The target, a short-chain dehydrogenase/reductase family protein from Strongyloidea: MLLDIFHQLLRHSKISVVISPTDLAAENAPKTIVHNTLGKFQRIDSLVNSAGILRAGPVLDSDISVYDELFNVNVRCLVRLTREALPHIIKSKGTVVNVSSINGPCPFPGVTYYCMSKSAVDQFTKCLALEMAPHGVRVNAVKLVLSRFNLNGVALRDIFFNTFIDSSEGGTASHLR

The starting design, a 72-residue minibinder: DEERERERWRRLRREFALRFLEVVLEVLQRLRRKNQAVLVPFPFSMRPWWEDDDEDEEEEEEGKVIVVYFED

The two are predicted to dock like this:
Amino acid sequence: MLLDIFHQLLRHSKISVVISPTDLAAENAPKTIVHNTLGKFQRIDSLVNSAGILRAGPVLDSDISVYDELFNVNVRCLVRLTREALPHIIKSKGTVVNVSSINGPCPFPGVTYYCMSKSAVDQFTKCLALEMAPHGVRVNAVKLVLSRFNLNGVALRDIFFNTFIDSSEGGTASHLR
Amino acid sequence: DEERERERWRRLRREFALRFLEVVLEVLQRLRRKNQAVLVPFPFSMRPWWEDDDEDEEEEEEGKVIVVYFED
């Protein structure tokens, strides 16, 4: 459903969309993904790290596997694919955009491990932006906001779309253009 | 009860999926430049802690990698 809507909204004669089923957590996934992209288009200009999960879990009432799952997908998979793609993005003077959450800097009850994982993504974004500045590669995060999300009976007031083009600490401050 | 809670999560997943799609499409629009390839690992999913991984058809969407190439 979501993928079908995504594909339809990008349907245009001057836009090519290639979709490949991939276990993003597989050990060979970063190399396979990058290799196949280069085979098709001979370049990688930007990476939008939008894959992730949200799993609610109060600290007292959820298994530690909630932590493991969130960090494996939201942090480890993101870091591994980014590492593999970076040499090519450097060649292209491109951009990395990480889809984060307002819950990185703003805590909410019932989603402790999710908030932790998004804080890790935010810090990775800032650190990577510093490393990539000499290469002319911009690294930013956009923050997803869910204001109607209710976890363990705690109601979030509103969900509204907030796109923050977060500049790196110490790198080139820039908005997505 | 449990069934009411499951219905609430289904609605939240739909709303989140649409907002998520809006964010990704906005990012792609801002990154759009001629003859450029954008790599997009996809999707996003959400669930409460009491659900097993295989309880909802909306959760079983396998990870995808999308490559978007802008000719103009």

The site was largely hydrophobic. The binder's helix lay against target residues including Leu2, Phe6, Leu10 and Val97. Its first strand paired with the target backbone between Asp45 and Ala56, and its second between Lys14 and Thr22. All structures and effects on binding described here were computed, and however reasonable they look, none was measured.

Step 1 put valine in place of the binder's Ala37, which was predicted to be harmless but no improvement. Like alanine, valine rested against the target's Phe41 and Arg43 and made backbone hydrogen bonds to Asp45 and Ser46. There seemed to be room for a small branched side chain. The mutation was not kept.

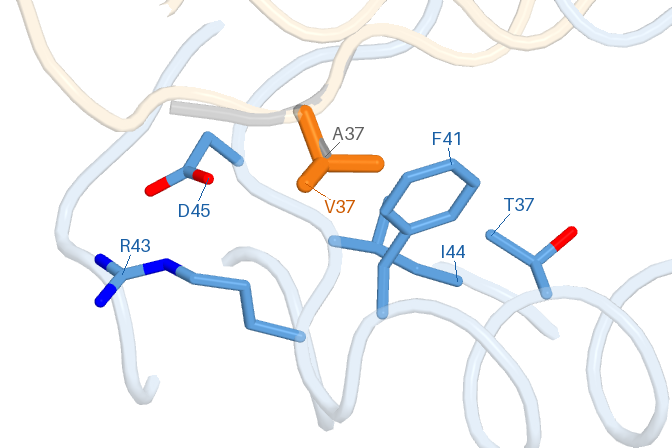
Valine in place of Ala37 near the target's Phe41, Arg43 and Asp45, with the old side chain gray, the new one orange and target residues blue. Only one of the repeated predictions is pictured each time, with dashes for its possible hydrogen bonds; the discussion ignores those that don't recur across predictions.

Step 2 combined methionine in place of Ala37 with isoleucine in place of Leu39, and the pair was expected to hurt. On the target, Met37 traded Arg43 for Ile44, while Ile39 added Thr37 and Ile44 to leucine's partners, Ile33 and Leu47. Both new side chains may have crowded the same spot, although neither was tested alone.

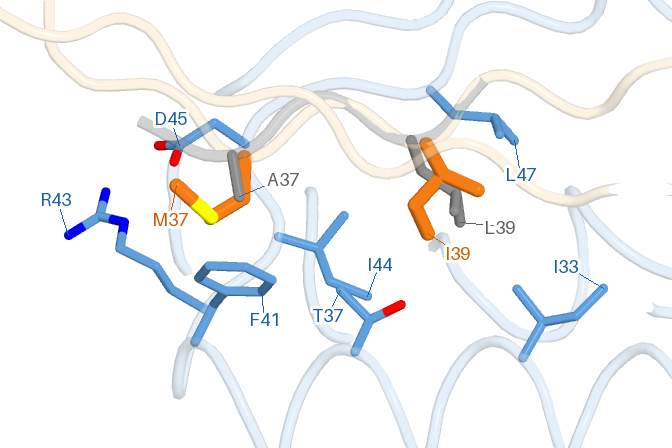
Methionine in place of Ala37 and isoleucine in place of Leu39, with the target's Ile33, Phe41, Ile44 and Leu47.

With leucine in place of Arg32 and phenylalanine in place of Val67, step 3 was predicted to bind far more weakly. Leu32 touched the target's Ile15, as arginine had. Phe67 kept valine's contacts with the target's Thr37 and Phe41 and also pressed on Val18 and Ser20. The ring may have been too bulky there, or the loop may have needed its polar arginine.

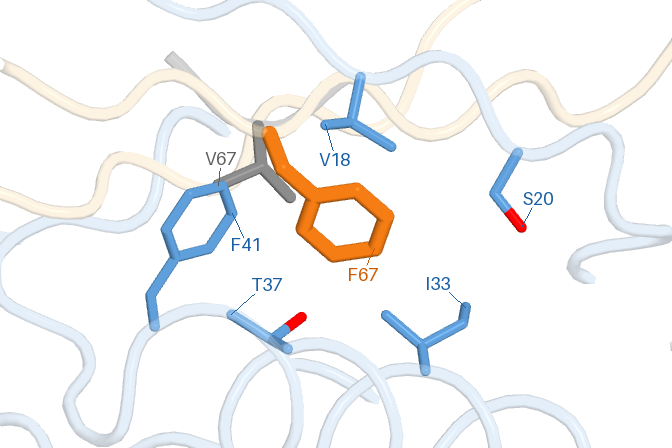
Phenylalanine in place of Val67, among the target's Val18, Ser20, Thr37 and Phe41.

Methionine in place of Leu31, in step 4, was inferior by the score. This helix position still met the target's Thr95 and Val97 and now reached Ser46 and Val48, but binder Leu21 lost the target's Leu2 and Phe6. The longer side chain may have nudged the helix out of its seat.

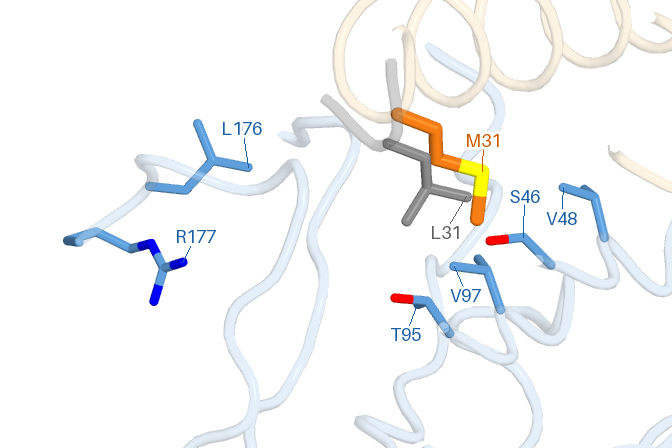
Methionine in place of Leu31, beside the target's Ser46, Val48, Thr95 and Val97.

Step 5 placed arginine in place of both Gln36 and Tyr69, and was predicted to be harmful. Arg36 lay against the target's Asp45 without forming a salt bridge. Arg69 preserved tyrosine's backbone bond to the target's Ser16 and its contact with Phe41. With the same partners at both positions, the contacts did not explain the decline.

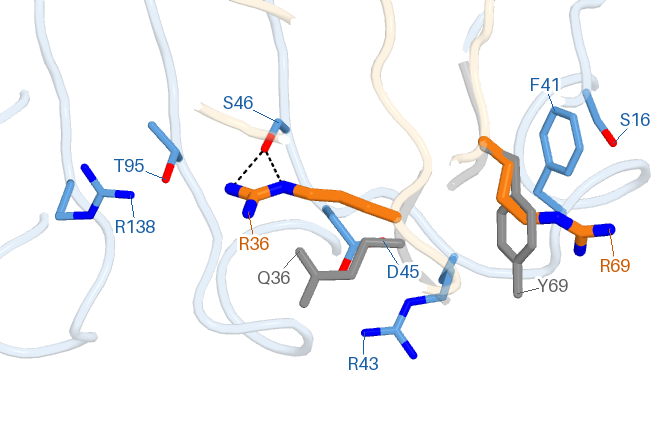
Arginine in place of Gln36 and Tyr69, with the target's Ser16, Phe41 and Asp45.

Step 6 tried arginine in place of Leu39 and serine in place of Glu71, which was expected to hurt badly. The binder could no longer be placed reliably on the target. Leu39 had nestled against the target's Ile33 and Leu47, and Glu71 against Lys14. Forcing a charge among those hydrophobic side chains was the likelier problem, though the two mutations were not separated.

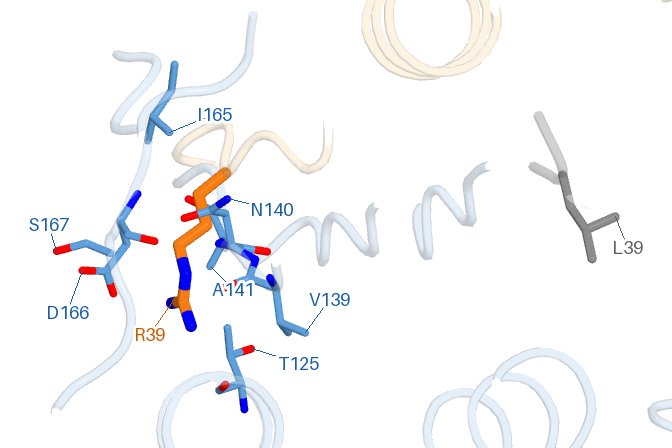
Arginine in place of Leu39, with the variant laid onto the earlier design's pose and the target's Thr125, Val139 and Ile165 drawn.

In step 7, proline in place of Phe42 and glutamate in place of Pro48 were predicted to be very harmful. This complex was also too uncertain to interpret. Phe42 had covered the target's Leu2, Leu3 and Phe6, whereas Pro48 only grazed Arg55 and Ala56. Losing the ring and creating a run of three prolines could plausibly have disrupted the strand.

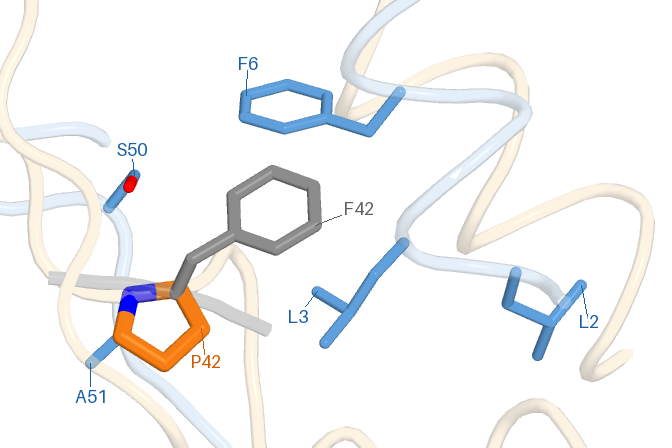
Proline in place of Phe42, with the target's Leu2, Leu3 and Phe6.

Methionine in place of Phe44, in step 8, left predicted binding about the same. Phenylalanine had touched the target's Gly52, Ile53, Leu54 and Tyr114, while methionine merely brushed Gly52. Those ring contacts apparently contributed little. The starting design remained the best design so far.

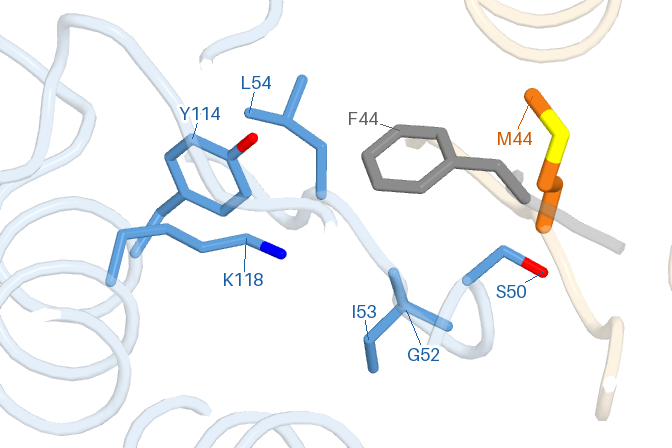
Methionine in place of Phe44, near the target's Gly52, Ile53, Leu54 and Tyr114.

Step 9 put phenylalanine in place of Leu28 and was far inferior by the score. The ring retained leucine's contact with the target's Phe6 and added Leu10. Nothing in the contacts accounted for so large a drop, though a rigid ring may have fitted poorly between the binder and target helices.

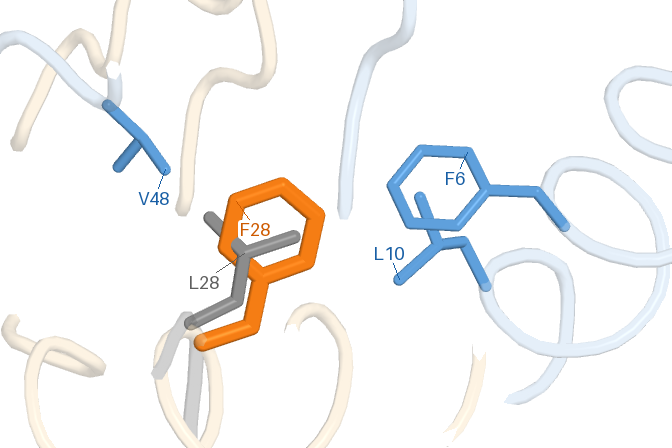
Phenylalanine in place of Leu28, next to the target's Phe6 and Leu10.

With isoleucine in place of Arg32 and tyrosine in place of Glu71, step 10 was predicted to bind much more weakly. Ile32 let go of the target's Ile15. Tyr71 kept the backbone bond to the target's Lys14 but no longer leaned against that residue. Both hydrophobic replacements of Arg32 had now fared badly, which suggested a polar preference, but each had come with a second mutation.

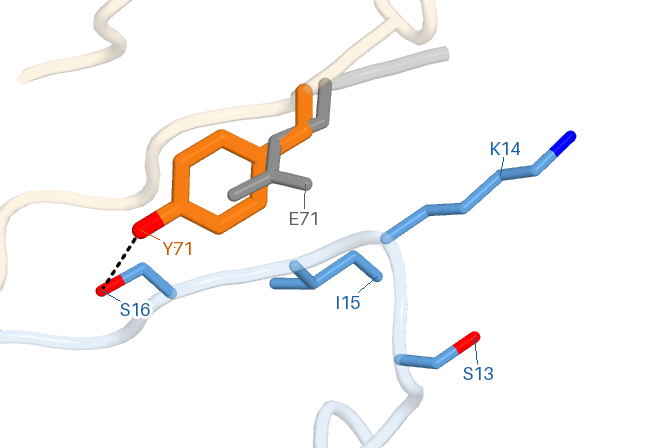
Tyrosine in place of Glu71, beside the target's Ser13 to Ser16.

Step 11 paired aspartate in place of Phe44 with glutamate in place of Pro48, and was expected to hurt. Glu48 formed a salt bridge with the target's Arg55. Asp44, however, gave up the ring's contacts and ended up near the target's Asp23. Since methionine had shed most of those contacts at no predicted cost, repulsion between the acids was one possible cause, and the loss of Pro48 another.

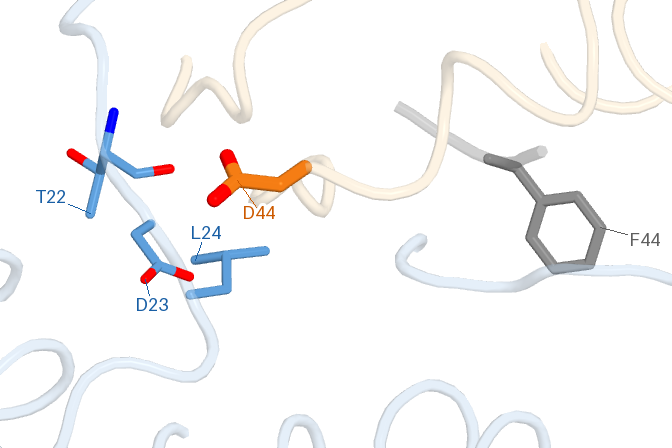
Aspartate in place of Phe44, with the old binder laid onto the new pose and the target's Thr22, Asp23 and Leu24 drawn.

Histidine in place of Val68, in step 12, was predicted to be very harmful. Valine had only skimmed the target's Leu10, Ile15 and Ser16, and histidine made similarly faint contacts. Elsewhere, binder Arg32 lost the target's Ile15 and binder Lys64 lost Ile19. The larger, more polar ring may have disturbed how the second strand sat.

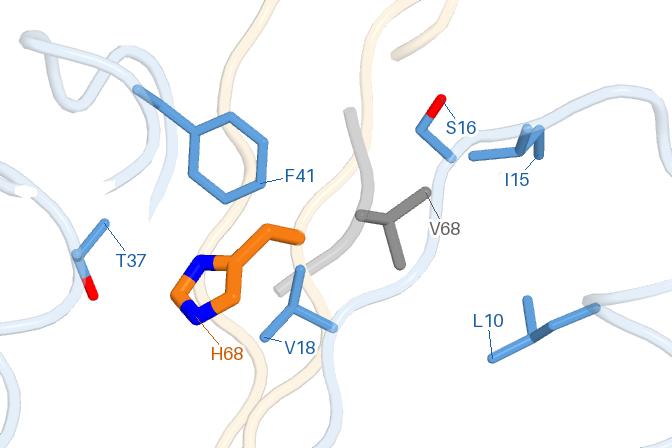
Histidine in place of Val68, with the target's Leu10, Ile15, Ser16 and Phe41.

Step 13 brought together valine in place of Ala37 and arginine in place of Tyr69, a pair that was expected to help. Both retained their backbone bonds and their contact with the target's Phe41. Binder Val68 now settled against the target's Phe6 and Ile15, and binder Arg32 hydrogen-bonded to Ser13. Val37 alone had been neutral and Arg69 had fared worse alongside Arg36, so the benefit may have depended on the combination. This became the best design so far, and both mutations were carried forward.

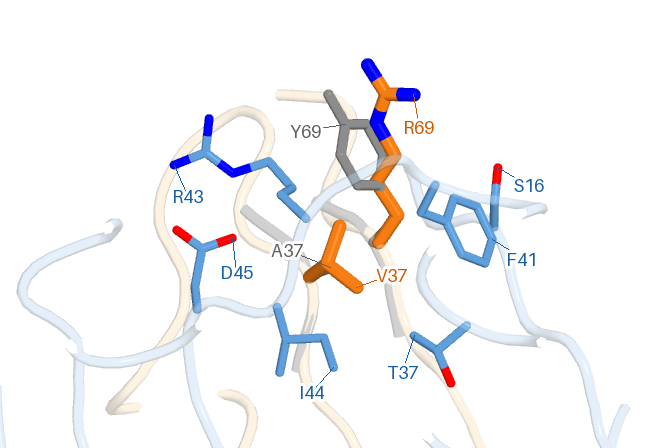
Valine in place of Ala37 and arginine in place of Tyr69, with the target's Ser16, Phe41 and Arg43.

Step 14 put valine in place of Pro48 and was inferior by the score. Proline's light touch on the target's Arg55 and Ala56 disappeared. Farther back along the strand, binder Pro43 lost its backbone bond to the target's Gly52, and binder Phe44 lost Gly52 and Ile53. Proline's rigidity may have helped hold this stretch in shape, so it stayed.

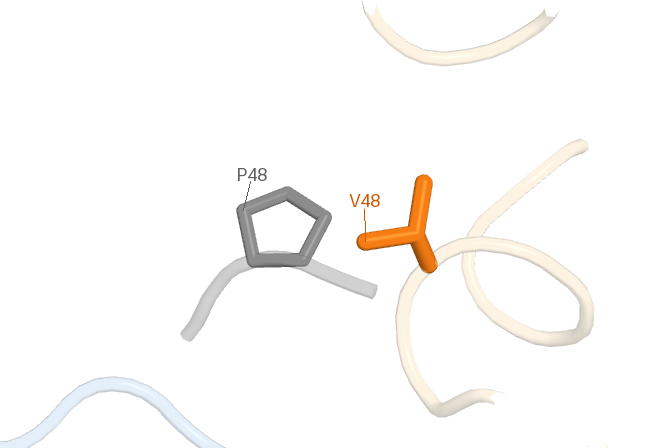
Valine in place of Pro48, with the old binder laid onto the new pose and no target residue close enough to draw.

With glutamate in place of Pro43, step 15 was predicted to bind far more tightly. Glu43 kept the backbone bond to the target's Gly52 and added packing against Ala51 and Ile53. Binder Pro41 gained a backbone-to-backbone bond with the target's Ser50, and binder Ser45 reached Ile53. No salt bridge appeared, so the gain probably came from the side chain's reach and a backbone freed from proline's ring. This became the best design so far.

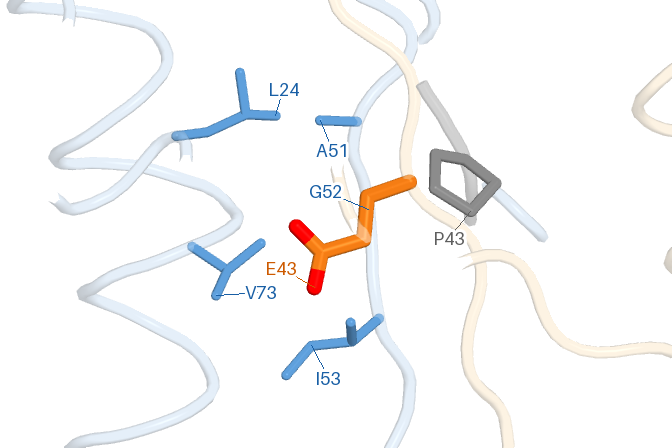
Glutamate in place of Pro43, with the target's Ala51, Gly52 and Ile53.

Step 16 tried isoleucine in place of Leu21 and aspartate in place of Glu71, and predicted binding was essentially unchanged. Ile21 added the target's Phe6 to leucine's partners, Leu2 and Ile5. Asp71 kept glutamate's contacts with the target's Lys14, Ile15 and Ser16, and added a bond to the Ser16 backbone. Both mutations preserved the original chemistry, and neither was kept.

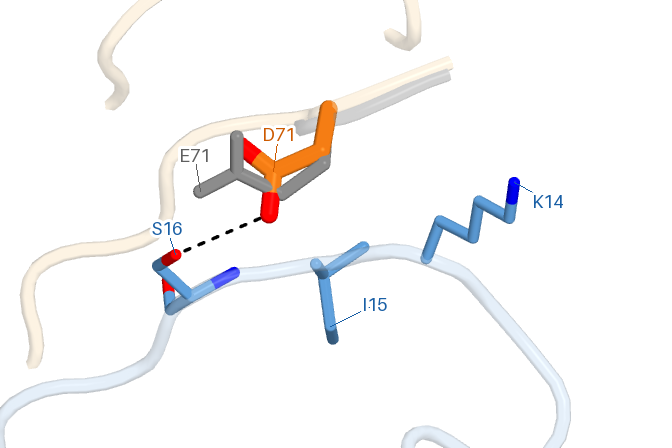
Aspartate in place of Glu71, beside the target's Lys14, Ile15 and Ser16.

The best design overall came from step 15. It carried Val37, Glu43 and Arg69, and was far superior to the start by the score, with a confidently modelled interface.

Its sequence: DEERERERWRRLRREFALRFLEVVLEVLQRLRRKNQVVLVPFEFSMRPWWEDDDEDEEEEEEGKVIVVRFED

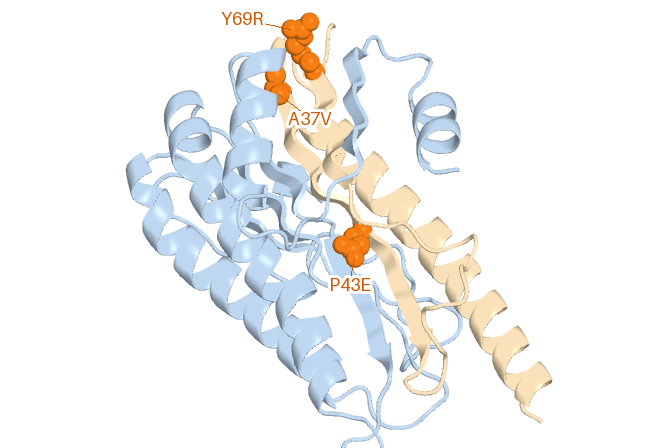
The whole final complex, with the target pale blue, the binder pale orange and the side chains that differ from the start as orange spheres.

The predictions favored a binder that paired two strands with the target backbone and covered the neighboring hydrophobic surface with a helix. On the helix, leucine was preferred at binder position 28, against the target's Phe6, and at 31, against Thr95. On the first strand, the best combination was a small valine at 37, leucine at 39 against the target's Ile33 and Leu47, phenylalanine at 42 against Leu2, and proline at 48. The clearest gain came from glutamate rather than proline at 43, along the target's Ala51 and Ile53. On the second strand, the predictions favored compact valines at 67 and 68, arginine at 69 when paired with Val37, and an acidic residue at 71 near the target's Lys14 and Ser16.

They argued against larger rings at binder positions 28 and 68 and methionine at 31. With less certainty, because these came in pairs, they also disfavored charge at 39, proline at 42, an acid at 44, a ring at 67 and hydrophobic replacements for Arg32. Extra contacts alone did not reliably improve predicted binding, and side chains that fitted without disturbing the paired strands seemed to matter more.